The target was the bacterial endoribonuclease YbeY.

Target sequence: MSVEITDEQDIPIDIDCLRSCLQSALGRVGMPDAEVSVLLTGDSRMAELNQTYRDLPETTDVLSFPMEDNLGEPFGCLLGDIVISVPTARQQAAEGLQNEVESLALHGLLHLLGHDHEAEGWESWNIALKELVSDE

Starting minibinder sequence: SFSDFDEVFAIVRMMGYKDKELVNLLLKEIEKVRKSGLNKKEQVLEVIKVVLKRYPNISSSRAKRIAAFAHDVANGERKVYGH

All structures and binding effects described here come from computation rather than measurement.

## Variant 1: G82N

G82N, in the binder's C-terminal loop, was predicted to be neutral. The glycine had only grazed target residues R54, V62, L63 and H111. Asparagine lay against R54, and its backbone formed a hydrogen bond to H111. Nearby, binder Y81 gained a hydrogen bond to target H115, while binder R78 lost one to the backbone of target Y53. The exchange brought no net advantage, and the starting design remained the baseline, the best design so far and the parent of the next variant.

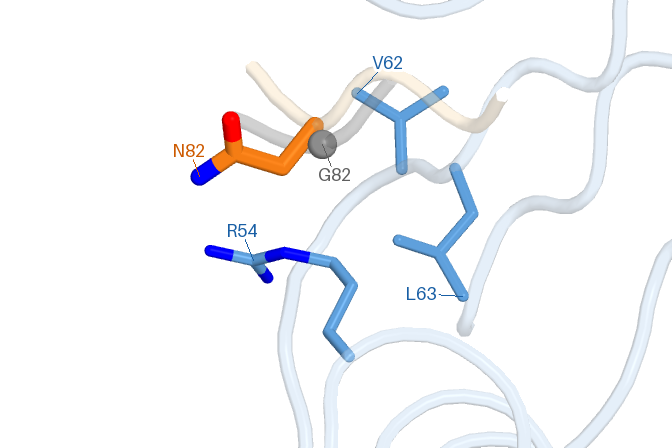
G82N beside target R54, V62 and L63, with the old side chain in gray, the new one in orange and the target residues in blue. Dashes in these pictures mark polar contacts in a single prediction; the text follows the consensus of the predictions, so the two can differ.

## Variant 2: L45M

Predicted binding was essentially unchanged by L45M, in helix 3 of the binder. Leucine had rested against P74 and F75 in a target loop, and methionine did the same, suggesting that this nonpolar patch accepts either hydrophobic side chain. The hydrogen bond from binder R78 to target Y53 again disappeared without evident cost. The mutation was not kept.

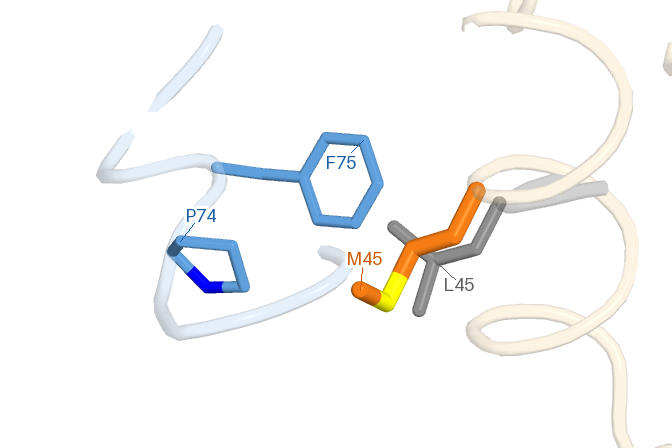
L45M with target P74 and F75.

## Variant 3: A10I

The helix 1 mutation A10I gave a poorer predicted binder and was set aside. Alanine had sat against target Y53, whereas the isoleucine variant could not be placed reliably on the target. With no new contacts to inspect, the cause can only be inferred: a space suited to a methyl group may have been too tight for a larger, branched side chain.

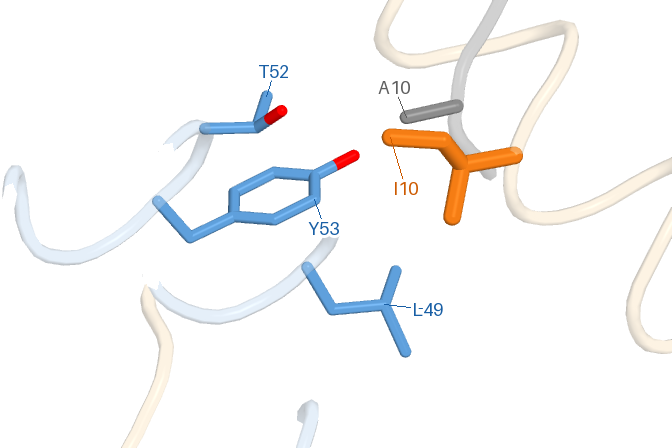
A10I with target L49, T52 and Y53.

## Variant 4: S1H

At the binder's N-terminus, S1H was neutral by the score. Serine and histidine alike made only glancing contact with target D55, as might be expected at the rim of an interface. Binder R13 gained a contact with target R45, but the baseline stayed as it was.

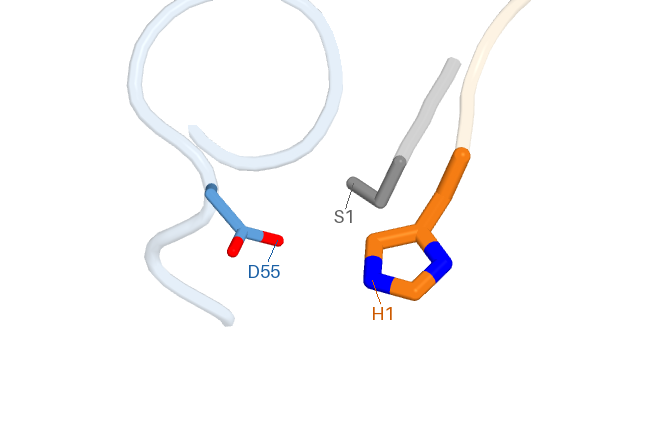
S1H with target D55.

## Variant 5: H83E

H83E, at the other end of the chain, was also predicted to be neutral and was not retained. Histidine had lain against target D61 and V62 and formed a hydrogen bond to D61, while its backbone bonded to target T60 and to the backbone of V62. Glutamate kept only the packing against D61. The contacts do not explain why so much could be lost so cheaply, although exposed hydrogen bonds at a chain end often contribute little because water competes for them.

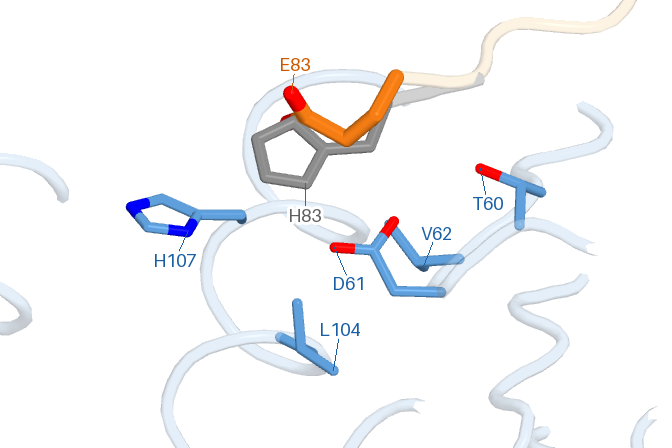
H83E with target T60, D61, V62, L104 and H107.

## Variant 6: R65S

R65S, in helix 4, was predicted to be deleterious. In the baseline, arginine ran alongside target L78, G80 and D81, formed a salt bridge with D81 and donated a hydrogen bond to the backbone of target F65. The serine variant had no dependable binding geometry. Being short and uncharged, serine probably could neither reach these partners nor complement the carboxylate, and arginine was retained.

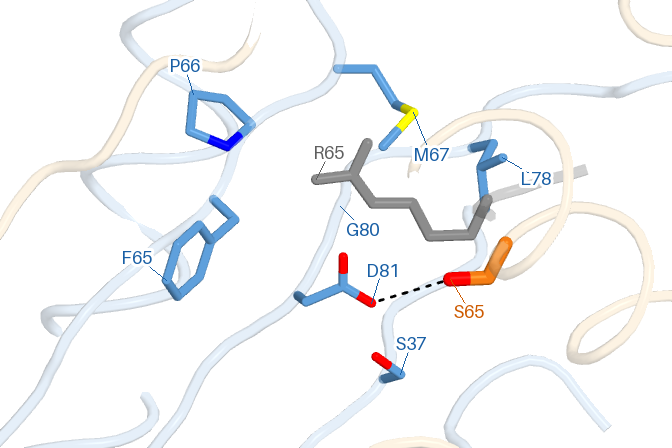
R65S with target S37, F65, P66, M67, L78, G80 and D81.

## Variant 7: R65Y

A larger replacement at the same position, R65Y, was far inferior by the score and was likewise dropped. Its position on the target was uncertain. Tyrosine offers bulk and a hydrogen-bonding group, but its rigid, neutral ring cannot reproduce the salt bridge to target D81. Size alone therefore seemed no substitute for the charge and flexible reach of arginine.

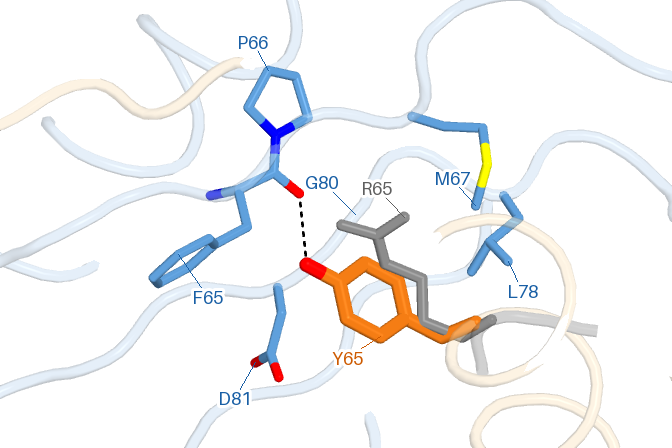
R65Y with target F65, P66, M67, L78, G80 and D81.

## Variant 8: F69S

F69S removed an aromatic ring from helix 4 and was predicted to be neutral. Phenylalanine had contacted target Y53 and F65, whereas serine merely brushed target M67 and D81. Other contacts shifted as well. Binder R78, K64 and R13 gained packing with target F65, L78 and R45, respectively, while the losses included binder A68 against target M67 and binder K79 against target P66. The gains may have compensated for the missing ring. The baseline kept phenylalanine.

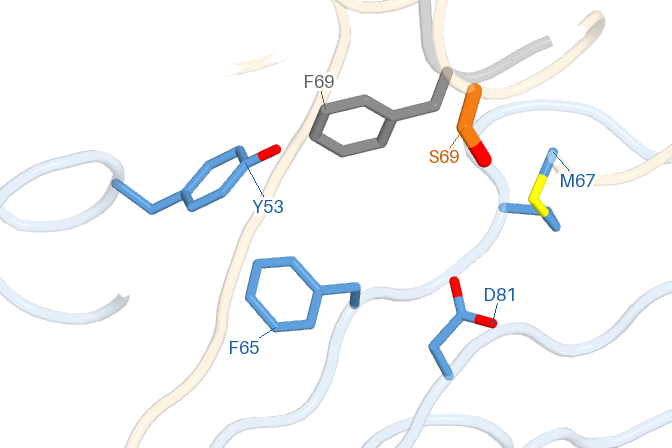
F69S with target Y53, F65, M67 and D81.

## Variant 9: V80M

The variant carrying V80M, in the C-terminal loop, was a poorer predicted binder and went no further. Valine had nestled among target Y53, R54, L63 and F65, but no trustworthy arrangement of the complex emerged with methionine. Since both residues are hydrophobic, shape was the likelier problem, with the longer chain perhaps fitting badly where compact valine had sat.

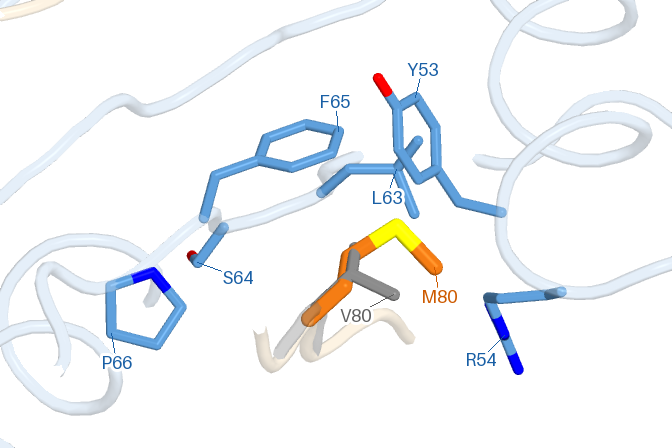
V80M with target Y53, R54, L63, S64, F65 and P66.

## Variant 10: A10L

A10L was predicted to be strongly deleterious. As with isoleucine, the binding geometry became unreliable, so the fate of the contact with target Y53 could not be read. Leucine is normally comfortable in a helix, which makes poor helix formation an unlikely common cause. The two variants together suggested too little room between helix 1 and the target at this point. Alanine stayed.

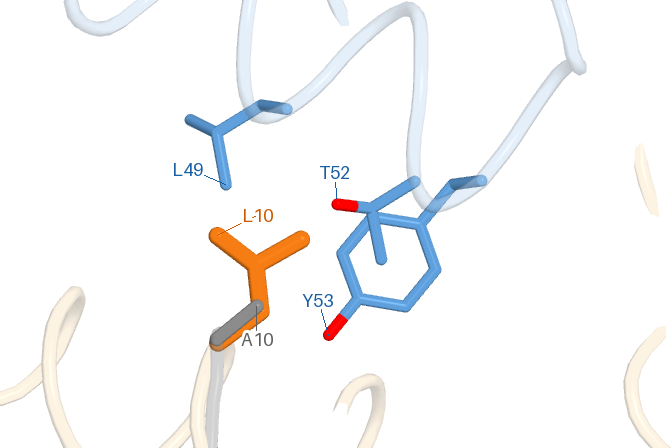
A10L, laid onto the baseline's pose, with target L49, T52 and Y53.

## Variant 11: R65A

Truncation by R65A produced a much poorer predicted binder, which was rejected. The complex could not be modelled with confidence, but a methyl group can supply neither the salt bridge to target D81 nor the hydrogen bond to the backbone of target F65. Small polar, aromatic and small nonpolar replacements had now all fallen short, consistent with a need for both length and positive charge.

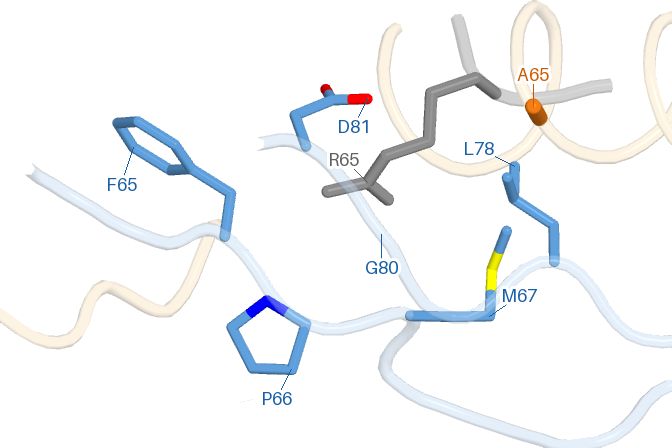
R65A with target F65, P66, M67, L78, G80 and D81.

## Variant 12: R13D

The charge reversal R13D, in helix 1, was predicted to be beneficial and became the new baseline. Arginine had formed a salt bridge with target E48 while lying close to the like charge of target R45. Aspartate inverted the arrangement, pairing with R45 and sitting near E48. Each residue thus had both an attractive and a repulsive neighbour, and the result suggested that R45 was the more influential partner. Indirect changes may also have helped: binder I11 came against target F65 and binder R65 formed a hydrogen bond to target S37, although binder R78 lost its bond to target Y53.

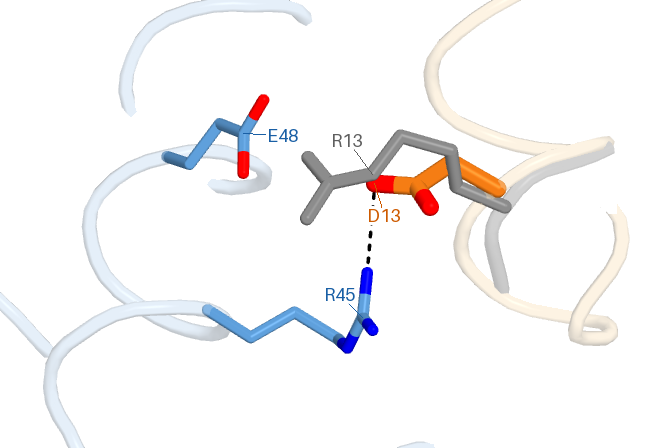
R13D with target R45 and E48.

## Variant 13: R62Y

Against the baseline containing D13, the helix 4 mutation R62Y was inferior by the score and was discarded. Arginine had engaged a target strand through a salt bridge with E4 and a hydrogen bond to T6. Tyrosine found no lasting partner, and binder K41 also lost its packing against target F75. This polar stretch of strand appeared better served by a long cationic side chain than by a neutral ring.

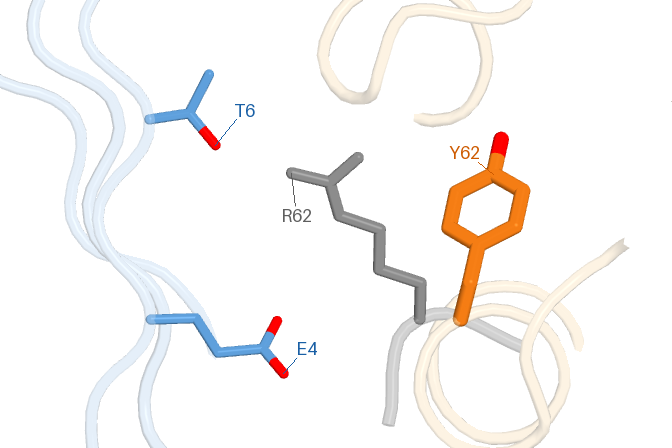
R62Y with target E4 and T6.

## Variant 14: S61Y

One residue earlier in helix 4, S61Y gave a far better predicted binder and was carried forward with R13D. Serine had offered only a hydrogen bond to target E35. Tyrosine spread across target E35, V36, S37 and L78 and formed hydrogen bonds to S37, D81 and the backbone of G80. The gain plausibly came from a ring that covered the strand while carrying its hydroxyl to polar groups beyond the reach of serine.

Binder R65 also gained packing against target G80 and a hydrogen bond to the backbone of target F65. Binder I11 traded its packing against target Y53 and F65 for a backbone hydrogen bond to Y53, and binder K64 lost a bond to the backbone of target F75.

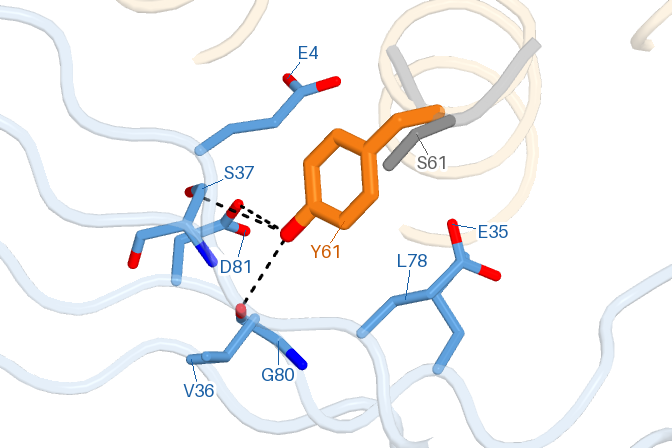
S61Y with target E4, E35, V36, S37, L78, G80 and D81.

## Variant 15: E7K

E7K, in helix 1, was predicted to be deleterious and was not adopted. Lysine preserved both the packing and the backbone hydrogen bond that glutamate had made with target Y53, so the local contacts did not explain the decline. Elsewhere, binder A10 lost contact with Y53, binder I11 exchanged its hydrogen bond to Y53 for packing against target Y53 and F65, and binder R65 lost contact with target L78. The reversed charge may have altered how the helix was seated.

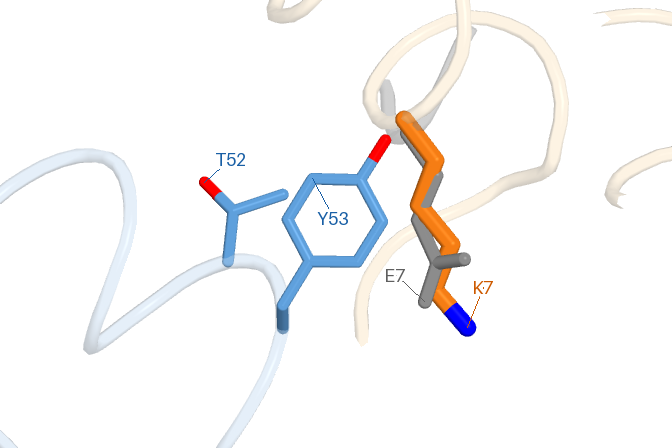
E7K with target T52 and Y53.

## Variant 16: I11F

A turn further along helix 1, I11F was superior by the score and joined R13D and S61Y in the baseline. Isoleucine had been contributing only a backbone hydrogen bond to target Y53. Phenylalanine kept that bond and reached target F65 and D81, probably filling space that the smaller residue had left open. Binder M14, M15 and R65 gained contacts with target L49, D81 and M67, respectively. The improvement came despite M14 parting from target L39 and D81, and binder K64 losing a salt bridge with target E35.

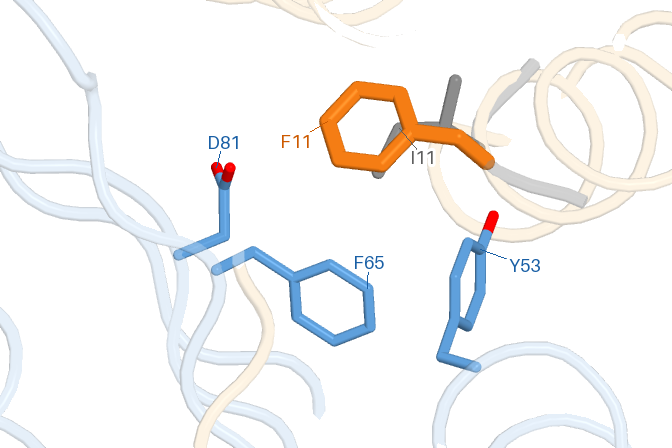
I11F with target Y53, F65 and D81.

## Variant 17: F2T

F2T, in the N-terminal loop, made no appreciable difference to predicted binding and was not kept. Phenylalanine had leaned on target Q51 and T52. Threonine still touched T52 and added a hydrogen bond to its backbone, so a small polar residue apparently served this peripheral site as well as a ring.

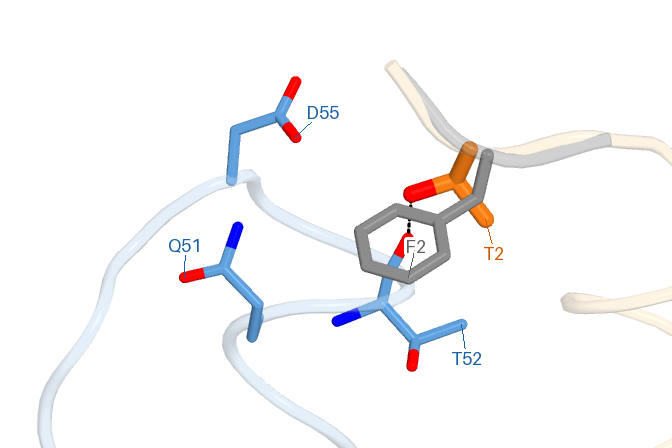
F2T with target Q51, T52 and D55.

## Variant 18: M14F

The helix 1 mutation M14F was predicted to be neutral. Methionine had occupied a hydrophobic patch formed by target L49, F65 and V83. Phenylalanine retained those contacts and extended to target L39, R45 and D81. The wider footprint brought no benefit, perhaps because methionine already covered the useful nonpolar surface and some of the added neighbours were charged. The baseline kept methionine.

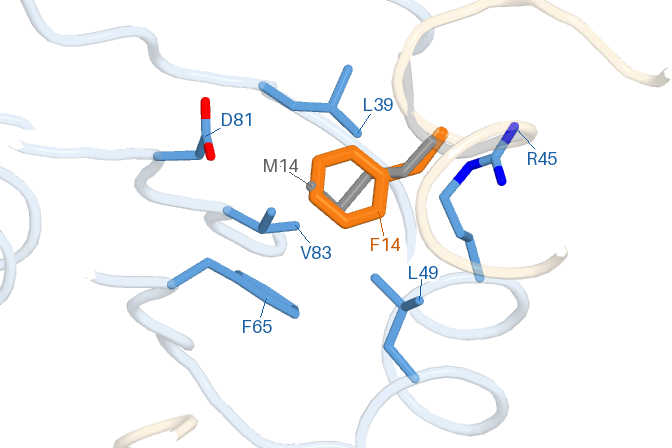
M14F with target L39, R45, L49, F65, D81 and V83.

## Variant 19: R78E

R78E reversed a charge in the C-terminal loop and was neutral by the score, leaving the baseline unchanged. In that baseline, arginine lay against target Y53 and was once more hydrogen-bonded to its backbone. Glutamate gave up these contacts and only skimmed target E68. The bond had come and gone in earlier variants, which supported the inference that it contributed little.

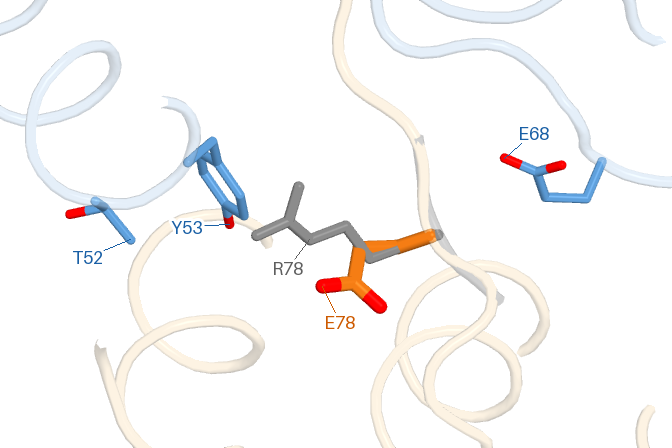
R78E with target T52, Y53 and E68.

## The resulting design and its interface

The best design overall was variant 16, carrying I11F/R13D/S61Y. It was a far better predicted binder than the starting design, and its interface was modelled with confidence.

Final sequence: SFSDFDEVFAFVDMMGYKDKELVNLLLKEIEKVRKSGLNKKEQVLEVIKVVLKRYPNISSYRAKRIAAFAHDVANGERKVYGH

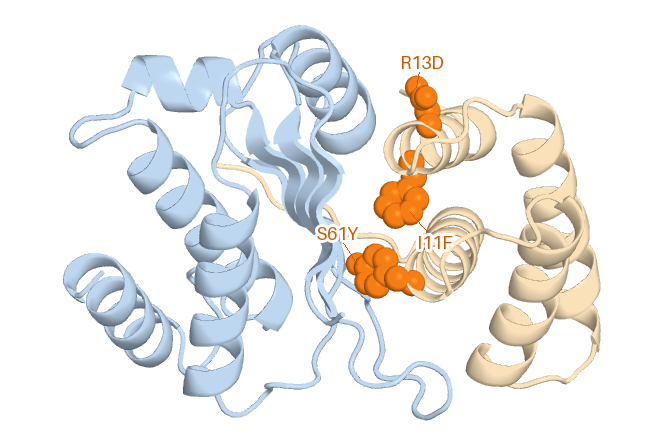
The whole final complex, with the target in pale blue, the binder in pale orange and the side chains changed by I11F/R13D/S61Y as orange spheres.

The predictions favored an interface carried by binder helices 1 and 4, with support from V80 in the C-terminal loop. On helix 4, they favored tyrosine at position 61 to cover the target strand from E35 to S37 and bond to target D81. Arginine was preferred at positions 62 and 65, opposite target E4 and D81, and every uncharged replacement tried there weakened predicted binding.

On helix 1, the preferred residues were phenylalanine at 11 against target F65, aspartate at 13 facing target R45, and glutamate rather than lysine at 7. Around target Y53, compact side chains did best: alanine at binder position 10 and valine at 80. Binder positions 14 and 45 each accepted another hydrophobic residue, while 1, 2, 69, 78, 82 and 83 tolerated the single replacement tried at each. The predictions thus favored added bulk selectively, at 11 and 61, and argued against enlarging 10 or 80, placing lysine at 7, or removing the positive charge at 62 or 65.